Researcher: The target is a DUF86 domain-containing protein from the Parcubacteria group: MIFHSMDPELKRKIQRLQGYFNDLSPYLDMDTDALLGNKEKLASMERFFQLMADEAFDTNSAIAYELGNEIPESNRSTFIVLSDLGVLERNFAEKIAGSAGVRNAIIHDYEKLQKKKLIEDIKKFVELYKEYIKILINRFVQEK

The starting nanobody, numbered sequentially like the target: EVQLVESGGGLVQAGGSLRLSCVASGIIFLFFNMAWYRQPPGNERDWVATINSRGTLYADSVKGRFTVSRDNAKNTLYLQMNSLEPEDTATYYCWDRWDSIWGQGTLVTVSS

Backbone model:
């Protein structure tokens, strides 16, 4: 009766999350100062972070609908709903939900961003995203 | 349970070449997010190169001289180092970002 097990659509979403994390990884290895000095690589880091965050919001919404017939109100709330459904621990969900703010700042307030802080924030959130993806794989992708 | 073991380091003259190996154990081979780092004597670890499913990215200091490759059948990541200079002297480490696992390192000494 639990239909979220072995869901091929959800599995594909989680694989795309891994792909975007993978695309980000070379830029995580670069020093912050090296990134500040290379506009093309910095733009790539920002773009892959945005793609990863957007895929996470879509994945969270799919999980929220499948598990609880819920439609979250915002990108931030998609993570909170997953904690309400027992998929994420509450403190972790609140921390990673902050990534929606960084994603929004990239899109809407780019001219106001201090790029050194942006790089540091992305590096911190990517570590949370790694743990988030591992949680999803363990819950929704591994055979039971 | 993932373990990474580097080998292939040694003493080499400037202008020479070495190939380093990083053998992964403890999981089925999947070089999803692997990197080479190096630590020169008395200094911090520096990024050398990253390989993932889409390709390879190199630090500017090694670009054109170093090449990363992998052999999935042997669970092995390689670093081919050409045109070596004394500044390349370091302990070289492989790094698995997904599991947050470092190898123990292999020393490369480049003499002038």
């Amino acid at each position: 009766m639990i239909f979220h097990s072995m869901d091929p659509e959800l599995k594909r979403k989680i694989q795309r999350l891994q792909g975007y994390f993978n695309d980000l990884s070379p830029y995580l290895d670069m020093d912050t100062d090296a990134l500040l000095g290379n506009k093309e690589k910095l733009a790539s880091m920002e773009r892959f972070f945005q793609l990863m965050a957007d895929e996470a919001f879509d994945t969270n919404s799919a999980i929220a609908y499948e598990l609880g017939n819920e439609i979250p109100e915002s990108n931030r709330s998609t993570f909170i709903v997953l904690s309400d459904l027992g998929v994420l621990e509450r403190n972790f969900a609140e921390k990673i939900a902050g990534s929606a703010g960084v994603r929004n700042a990239i899109i809407h307030d780019y001219e106001k961003l201090q790029k050194k802080k942006l790089i540091e924030d992305i590096k911190k959130f990517v570590e949370l995203y790694k743990e988030y993806i591992k949680i999803l794989i363990n819950r929704f992708v591994q055979e039971k | 349970e993932v373990q990474l073991v580097e080998s292939g380091g040694g003493l080499v003259q400037a202008g020479g070449s070495l190939r380093l190996s990083c053998v992964a154990s403890g999981i089925i081979f999947l070089f999803f997010n692997m990197a080479w780092y190096r630590q020169p004597p008395g200094n911090e670890r520096d990024w050398v190169a990253t390989i993932n499913s889409r390709g390879t990215l190199y630090a500017d200091s090694v670009k054109g001289r170093f090449t990363v490759s992998r052999d999935n059948a042997k669970n092995t990541l390689y670093l081919q180092m050409n045109s070596l200079e004394p500044e390349d002297t370091a302990t070289y480490y492989c790094w698995d970002r997904w599991d947050s696992i470092w190898g123990q390192g292999t020393l490369v000494t480049v003499s002038s």

Modeller: All structures and binding effects here are model predictions, not measurements.

Researcher: What does T50W+R97A do?

Modeller: It ranks far lower, with no reliable pose. The binder's Thr50 (CDR2) hydrogen-bonds to target Asp29, and its Arg97 (CDR3) forms a salt bridge there. Neither replacement preserves that chemistry, probably leaving the carboxylate poorly partnered.

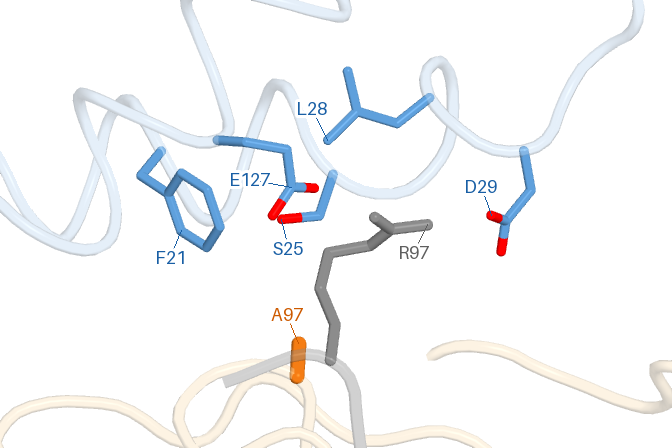
R97A beside target Phe21 and Asp29, with old side chains gray, new ones orange and target residues blue. These views use one predicted model apiece and draw its polar contacts as dashes; the text goes by what most predictions agree on, which may be fewer bonds.

Researcher: And F32N+D99L, in CDR1 and CDR3?

Modeller: Computed binding goes up, making this the parent. Both positions only graze the target, before and after. Elsewhere, binder Trp98 gains packing on target Gln18, and binder Asn52 shifts its packing from target Asn22 to Pro26. The benefit may be indirect.

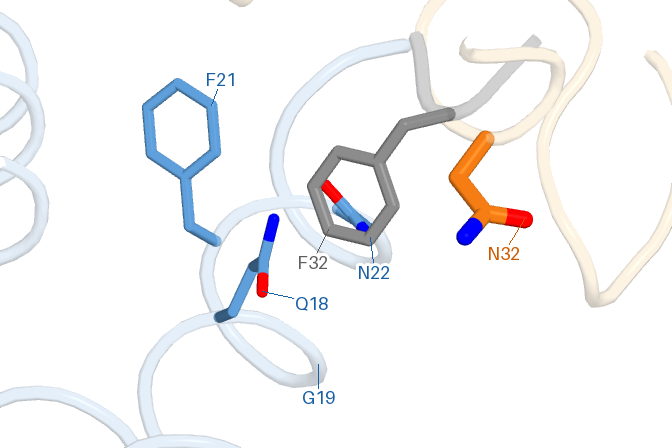
F32N with target Gln18, Phe21 and Asn22.

Researcher: How about R97I+S100Y, both in CDR3?

Modeller: The calculation strongly disfavors it and finds no convincing pose. In the parent, Arg97 pairs with target Asp29 and Glu127, while Ser100 hydrogen-bonds to target Lys130. Isoleucine offers those acids no charge, and tyrosine may be too large.

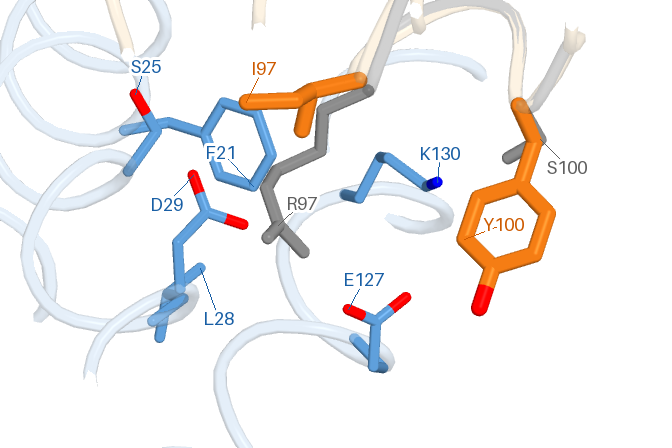
R97I+S100Y on the parent's pose, with target Asp29, Glu127 and Lys130.

Researcher: What about T50I+S53V+R54L+L57G across CDR2?

Modeller: It falls far behind in the prediction, its placement uncertain. Gone are Thr50's hydroxyl, Arg54's salt bridge to target Asp23, and the Leu57 side chain that covers target Pro26 and Tyr27. Any of these losses could matter.

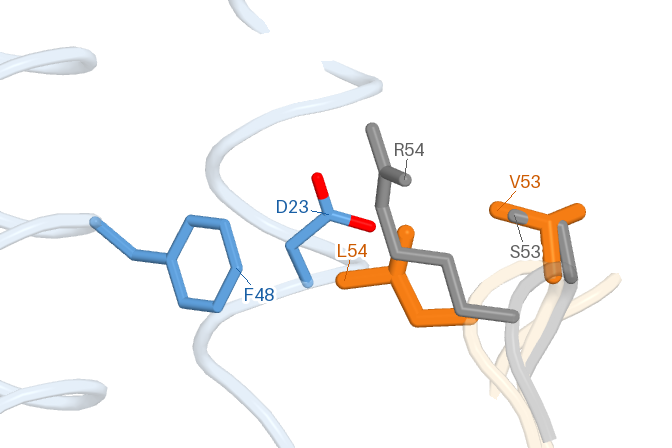
R54L and S53V on the parent's pose, with target Asp23 and Phe48.

Researcher: And N32K+S100G?

Modeller: That is a much poorer predicted binder. Neither new residue keeps steady contact. Asn32 only brushes target Asn22, so losing Ser100's hydrogen bond to target Lys130 is the likelier cause, though the mutations aren't separated.

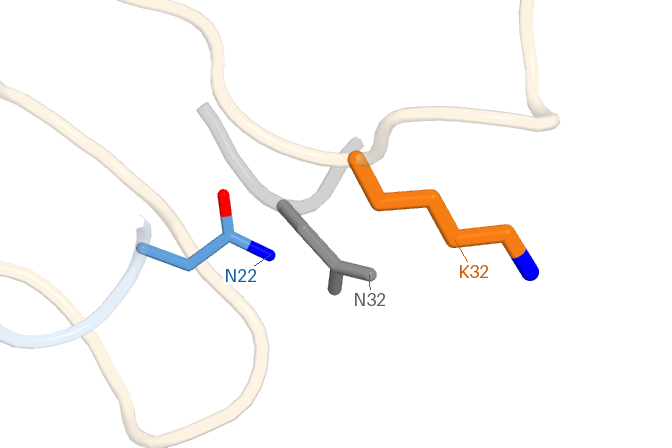
N32K with target Asn22.

Researcher: What happens with N32Y+L57Y?

Modeller: It ranks lower. Tyr32 makes no lasting contact, and Tyr57 keeps target Pro26 but loses Tyr27. Binder Asn52 gains a hydrogen bond to target Ser25, but both it and Thr50 come off Pro26, and Arg97 loses target Glu127. The larger ring may unsettle the fit.

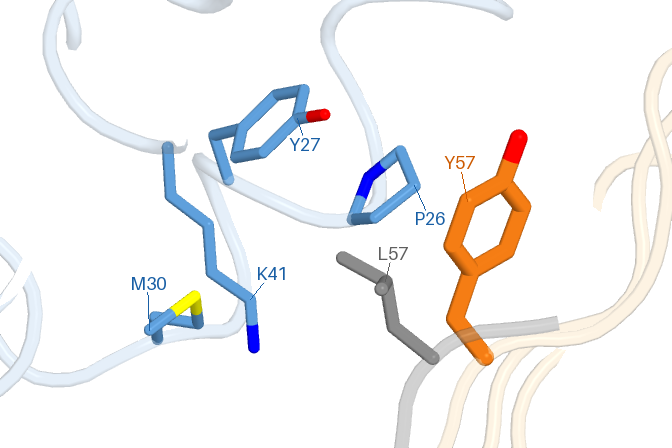
L57Y with target Pro26, Tyr27, Met30 and Lys41.

Researcher: How does R54Y+W98D fare?

Modeller: Computed binding drops sharply, and no pose is dependable. The parent's Trp98, in CDR3, lies against target Phe21, Ile133, Ile137 and neighbouring lysines. A small charged aspartate seems ill suited to that largely greasy patch, and Tyr54 cannot salt-bridge to target Asp23.

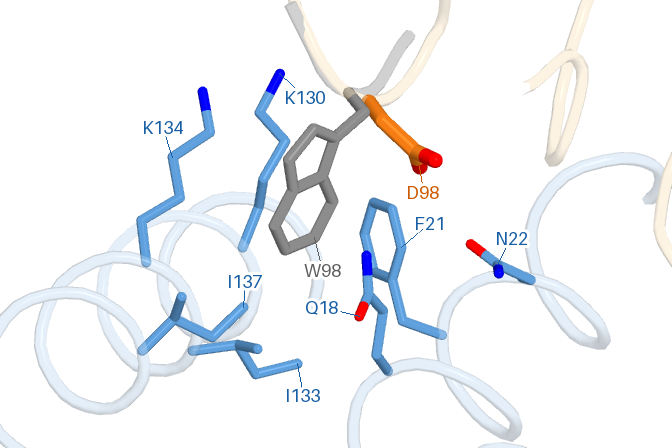
W98D on the parent's pose, with target Phe21, Ile133 and Ile137.

Researcher: And N33T+S53P, in CDR1 and CDR2?

Modeller: It ranks about level, so the parent stays. Asn33 hydrogen-bonds to target Asn22 and Ser25; threonine bonds to Asn22's backbone and packs on Ser25 and Pro26. Binder Phe31 adds a backbone bond to Asn22, while Pro53 gives up a marginal contact. These exchanges appear to balance.

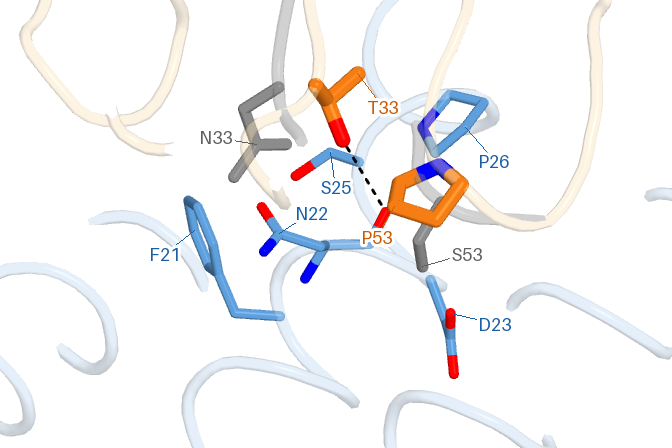
N33T+S53P with target Asn22, Asp23, Ser25 and Pro26.

Researcher: What of N32P+N33F+R54K+L57N?

Modeller: It is heavily disfavored by the calculation, with no settled pose. Phenylalanine cannot make Asn33's side-chain hydrogen bonds and may crowd the target helix. Proline could distort CDR1, and asparagine is a polar substitute for Leu57's packing. The individual effects are unresolved.

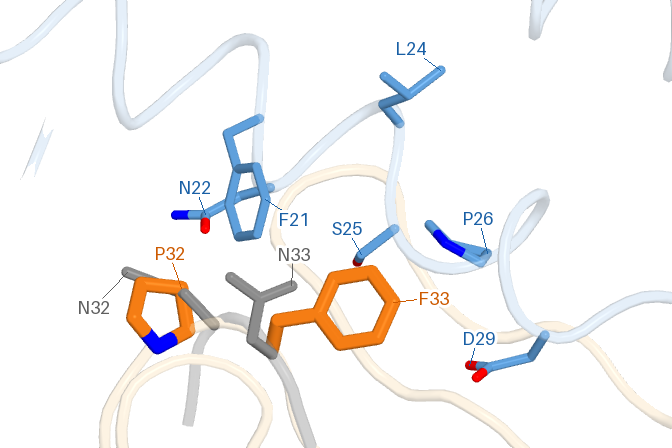
N33F and N32P on the parent's pose, with target Asn22, Ser25 and Pro26.

Researcher: And R54T+W98Q?

Modeller: This ranks far below the parent and lacks a credible pose. Threonine drops the charge facing target Asp23. Glutamine is neutral but lacks tryptophan's broad ring, suggesting that avoiding a charge at position 98 may not be enough.

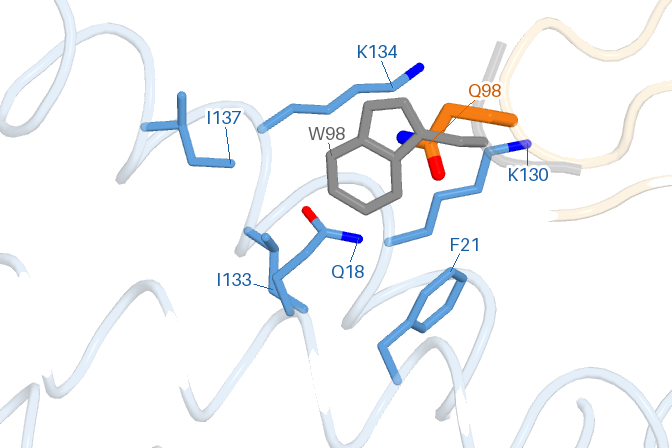
W98Q with target Phe21, Lys130, Ile133 and Lys134.

Researcher: What does N52W+R54K do in CDR2?

Modeller: It is a better predicted binder and becomes the parent. Lys54 keeps arginine's packing and salt bridge with target Asp23. Trp52 still rests on target Pro26 but loses the hydrogen bond to Asn22's backbone. The contacts don't explain the gain.

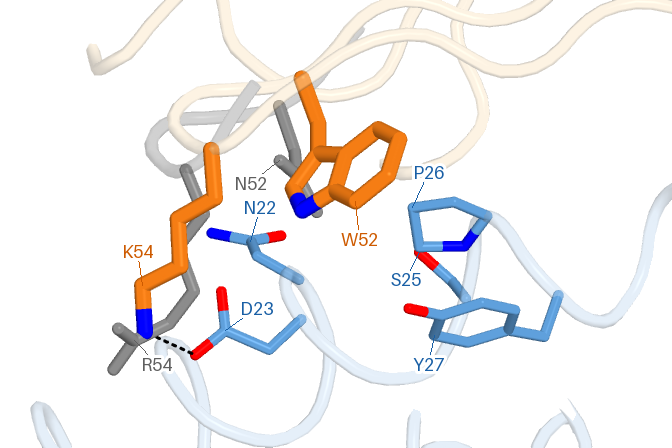
N52W+R54K with target Asn22, Asp23 and Pro26.

Researcher: Then T50F+K54R+R97E+S100F?

Modeller: Computed binding falls steeply, leaving the pose in doubt. Glu97 puts a negative charge where arginine pairs with target Asp29, inviting repulsion. The phenylalanines remove the hydroxyls bonding to target Asp29 and Lys130. Arg54 worked in earlier parents, so it is less suspect.

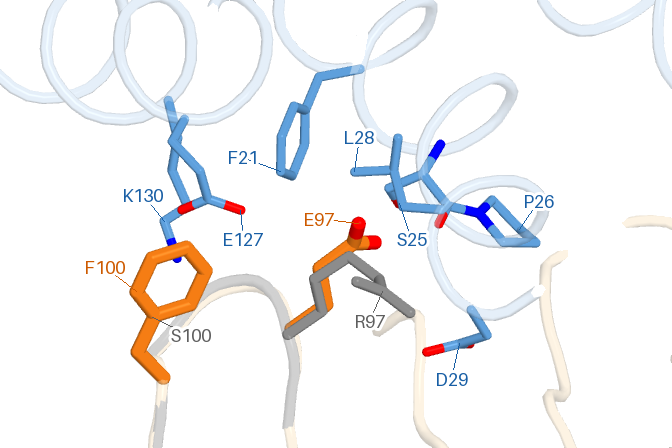
R97E and S100F on the parent's pose, with target Asp29, Glu127 and Lys130.

Researcher: How about N33Y+R97K?

Modeller: It comes out far behind in the prediction, without a trustworthy pose. Lysine retains the charge, but may not reproduce arginine's pairing with target Asp29 or its packing on Phe21, Ser25 and Leu28. Alternatively, Tyr33 may not fit beside target Asn22 and Ser25.

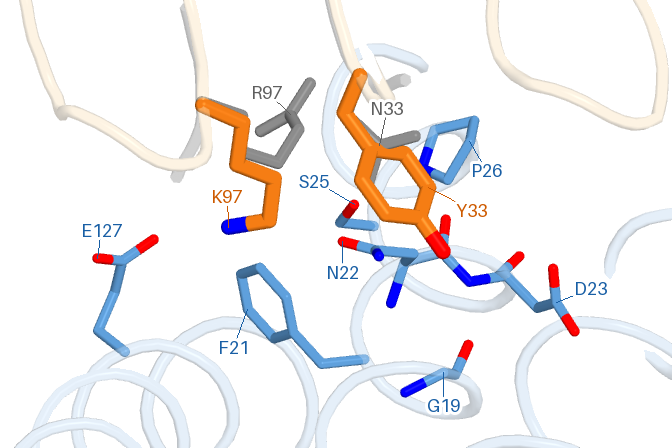
R97K+N33Y on the parent's pose, with target Phe21, Asn22 and Ser25.

Researcher: And N33L+A35H, both in CDR1?

Modeller: The pair ranks much lower, with no clear placement. Leucine forfeits Asn33's hydrogen bonds, and histidine adds bulk where Ala35 just reaches target Asp29. Crowding is plausible at either site.

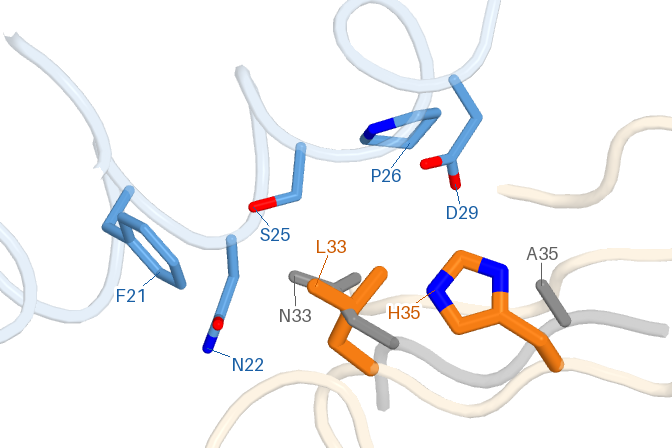
N33L+A35H with target Asn22, Ser25 and Asp29.

Researcher: What about F31K+N33A+W52N+G55V?

Modeller: The calculation favors it, so it is the new parent. Positions 31 (CDR1) and 55 (CDR2) previously lack steady contact; now Lys31's backbone bonds to target Asn22 and Val55 packs on Pro26. Asn52 restores its bond to Asn22's backbone. Ala33 only skims target Asn22 and Ser25, so Asn33's hydrogen bonds look dispensable here. No single mutation can be credited.

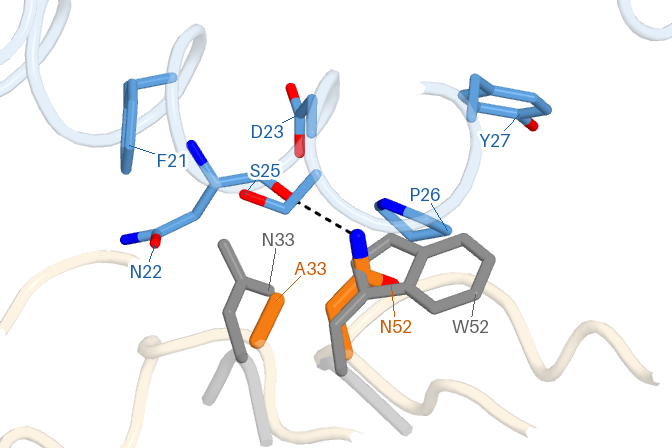
N33A and W52N with target Asn22, Ser25 and Pro26.

Researcher: And F29Q+T50K+L57F+W98L?

Modeller: Computed binding goes far down, and no pose is secure. Phe29 (CDR1) has no steady contact to lose. Lysine may be too long to replace Thr50 beside target Asp29, phenylalanine may fit Leu57's site poorly, and leucine probably covers less of Trp98's patch.

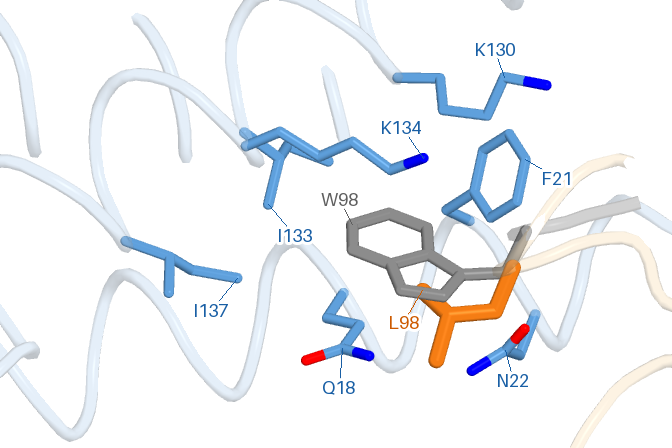
W98L on the parent's pose, with target Phe21, Ile133 and Ile137.

Researcher: Which design is best overall?

Modeller: The one from step 15, carrying F31K+F32N+N33A+R54K+G55V+D99L relative to the start. It ranks far higher than the starting nanobody, with a confidently predicted interface.

Its sequence is: EVQLVESGGGLVQAGGSLRLSCVASGIIFLKNAMAWYRQPPGNERDWVATINSKVTLYADSVKGRFTVSRDNAKNTLYLQMNSLEPEDTATYYCWDRWLSIWGQGTLVTVSS

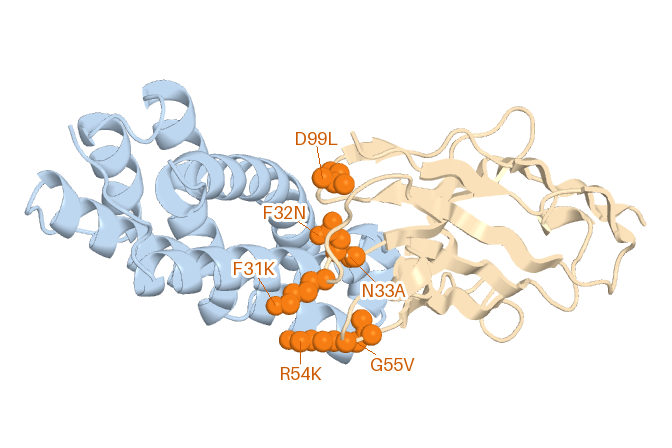
The final complex, target pale blue and binder pale orange, with side chains that differ from the start as orange spheres.

Researcher: What does this target want from a binder?

Modeller: The predictions favor keeping the CDR3 core: Arg97 pairing with target Asp29 and Glu127, Trp98 covering Phe21, Ile133 and Ile137, and Ser100 bonding to Lys130. Target Asp29 also takes hydrogen bonds from binder Thr50 and framework Tyr37, with framework Trp47 packing alongside.

They also favor a positive side chain at binder position 54 facing target Asp23, aliphatic Val55 and Leu57 over target Pro26, and a small residue at binder position 33. Binder Asn52 and the Lys31 backbone supply hydrogen bonds to target Asn22.

They argue against bulky residues at binder positions 33 and 50, removing the charge at 54, and replacing Arg97, Trp98 or Ser100. Every step combines mutations, so these preferences are inferred from recurring patterns.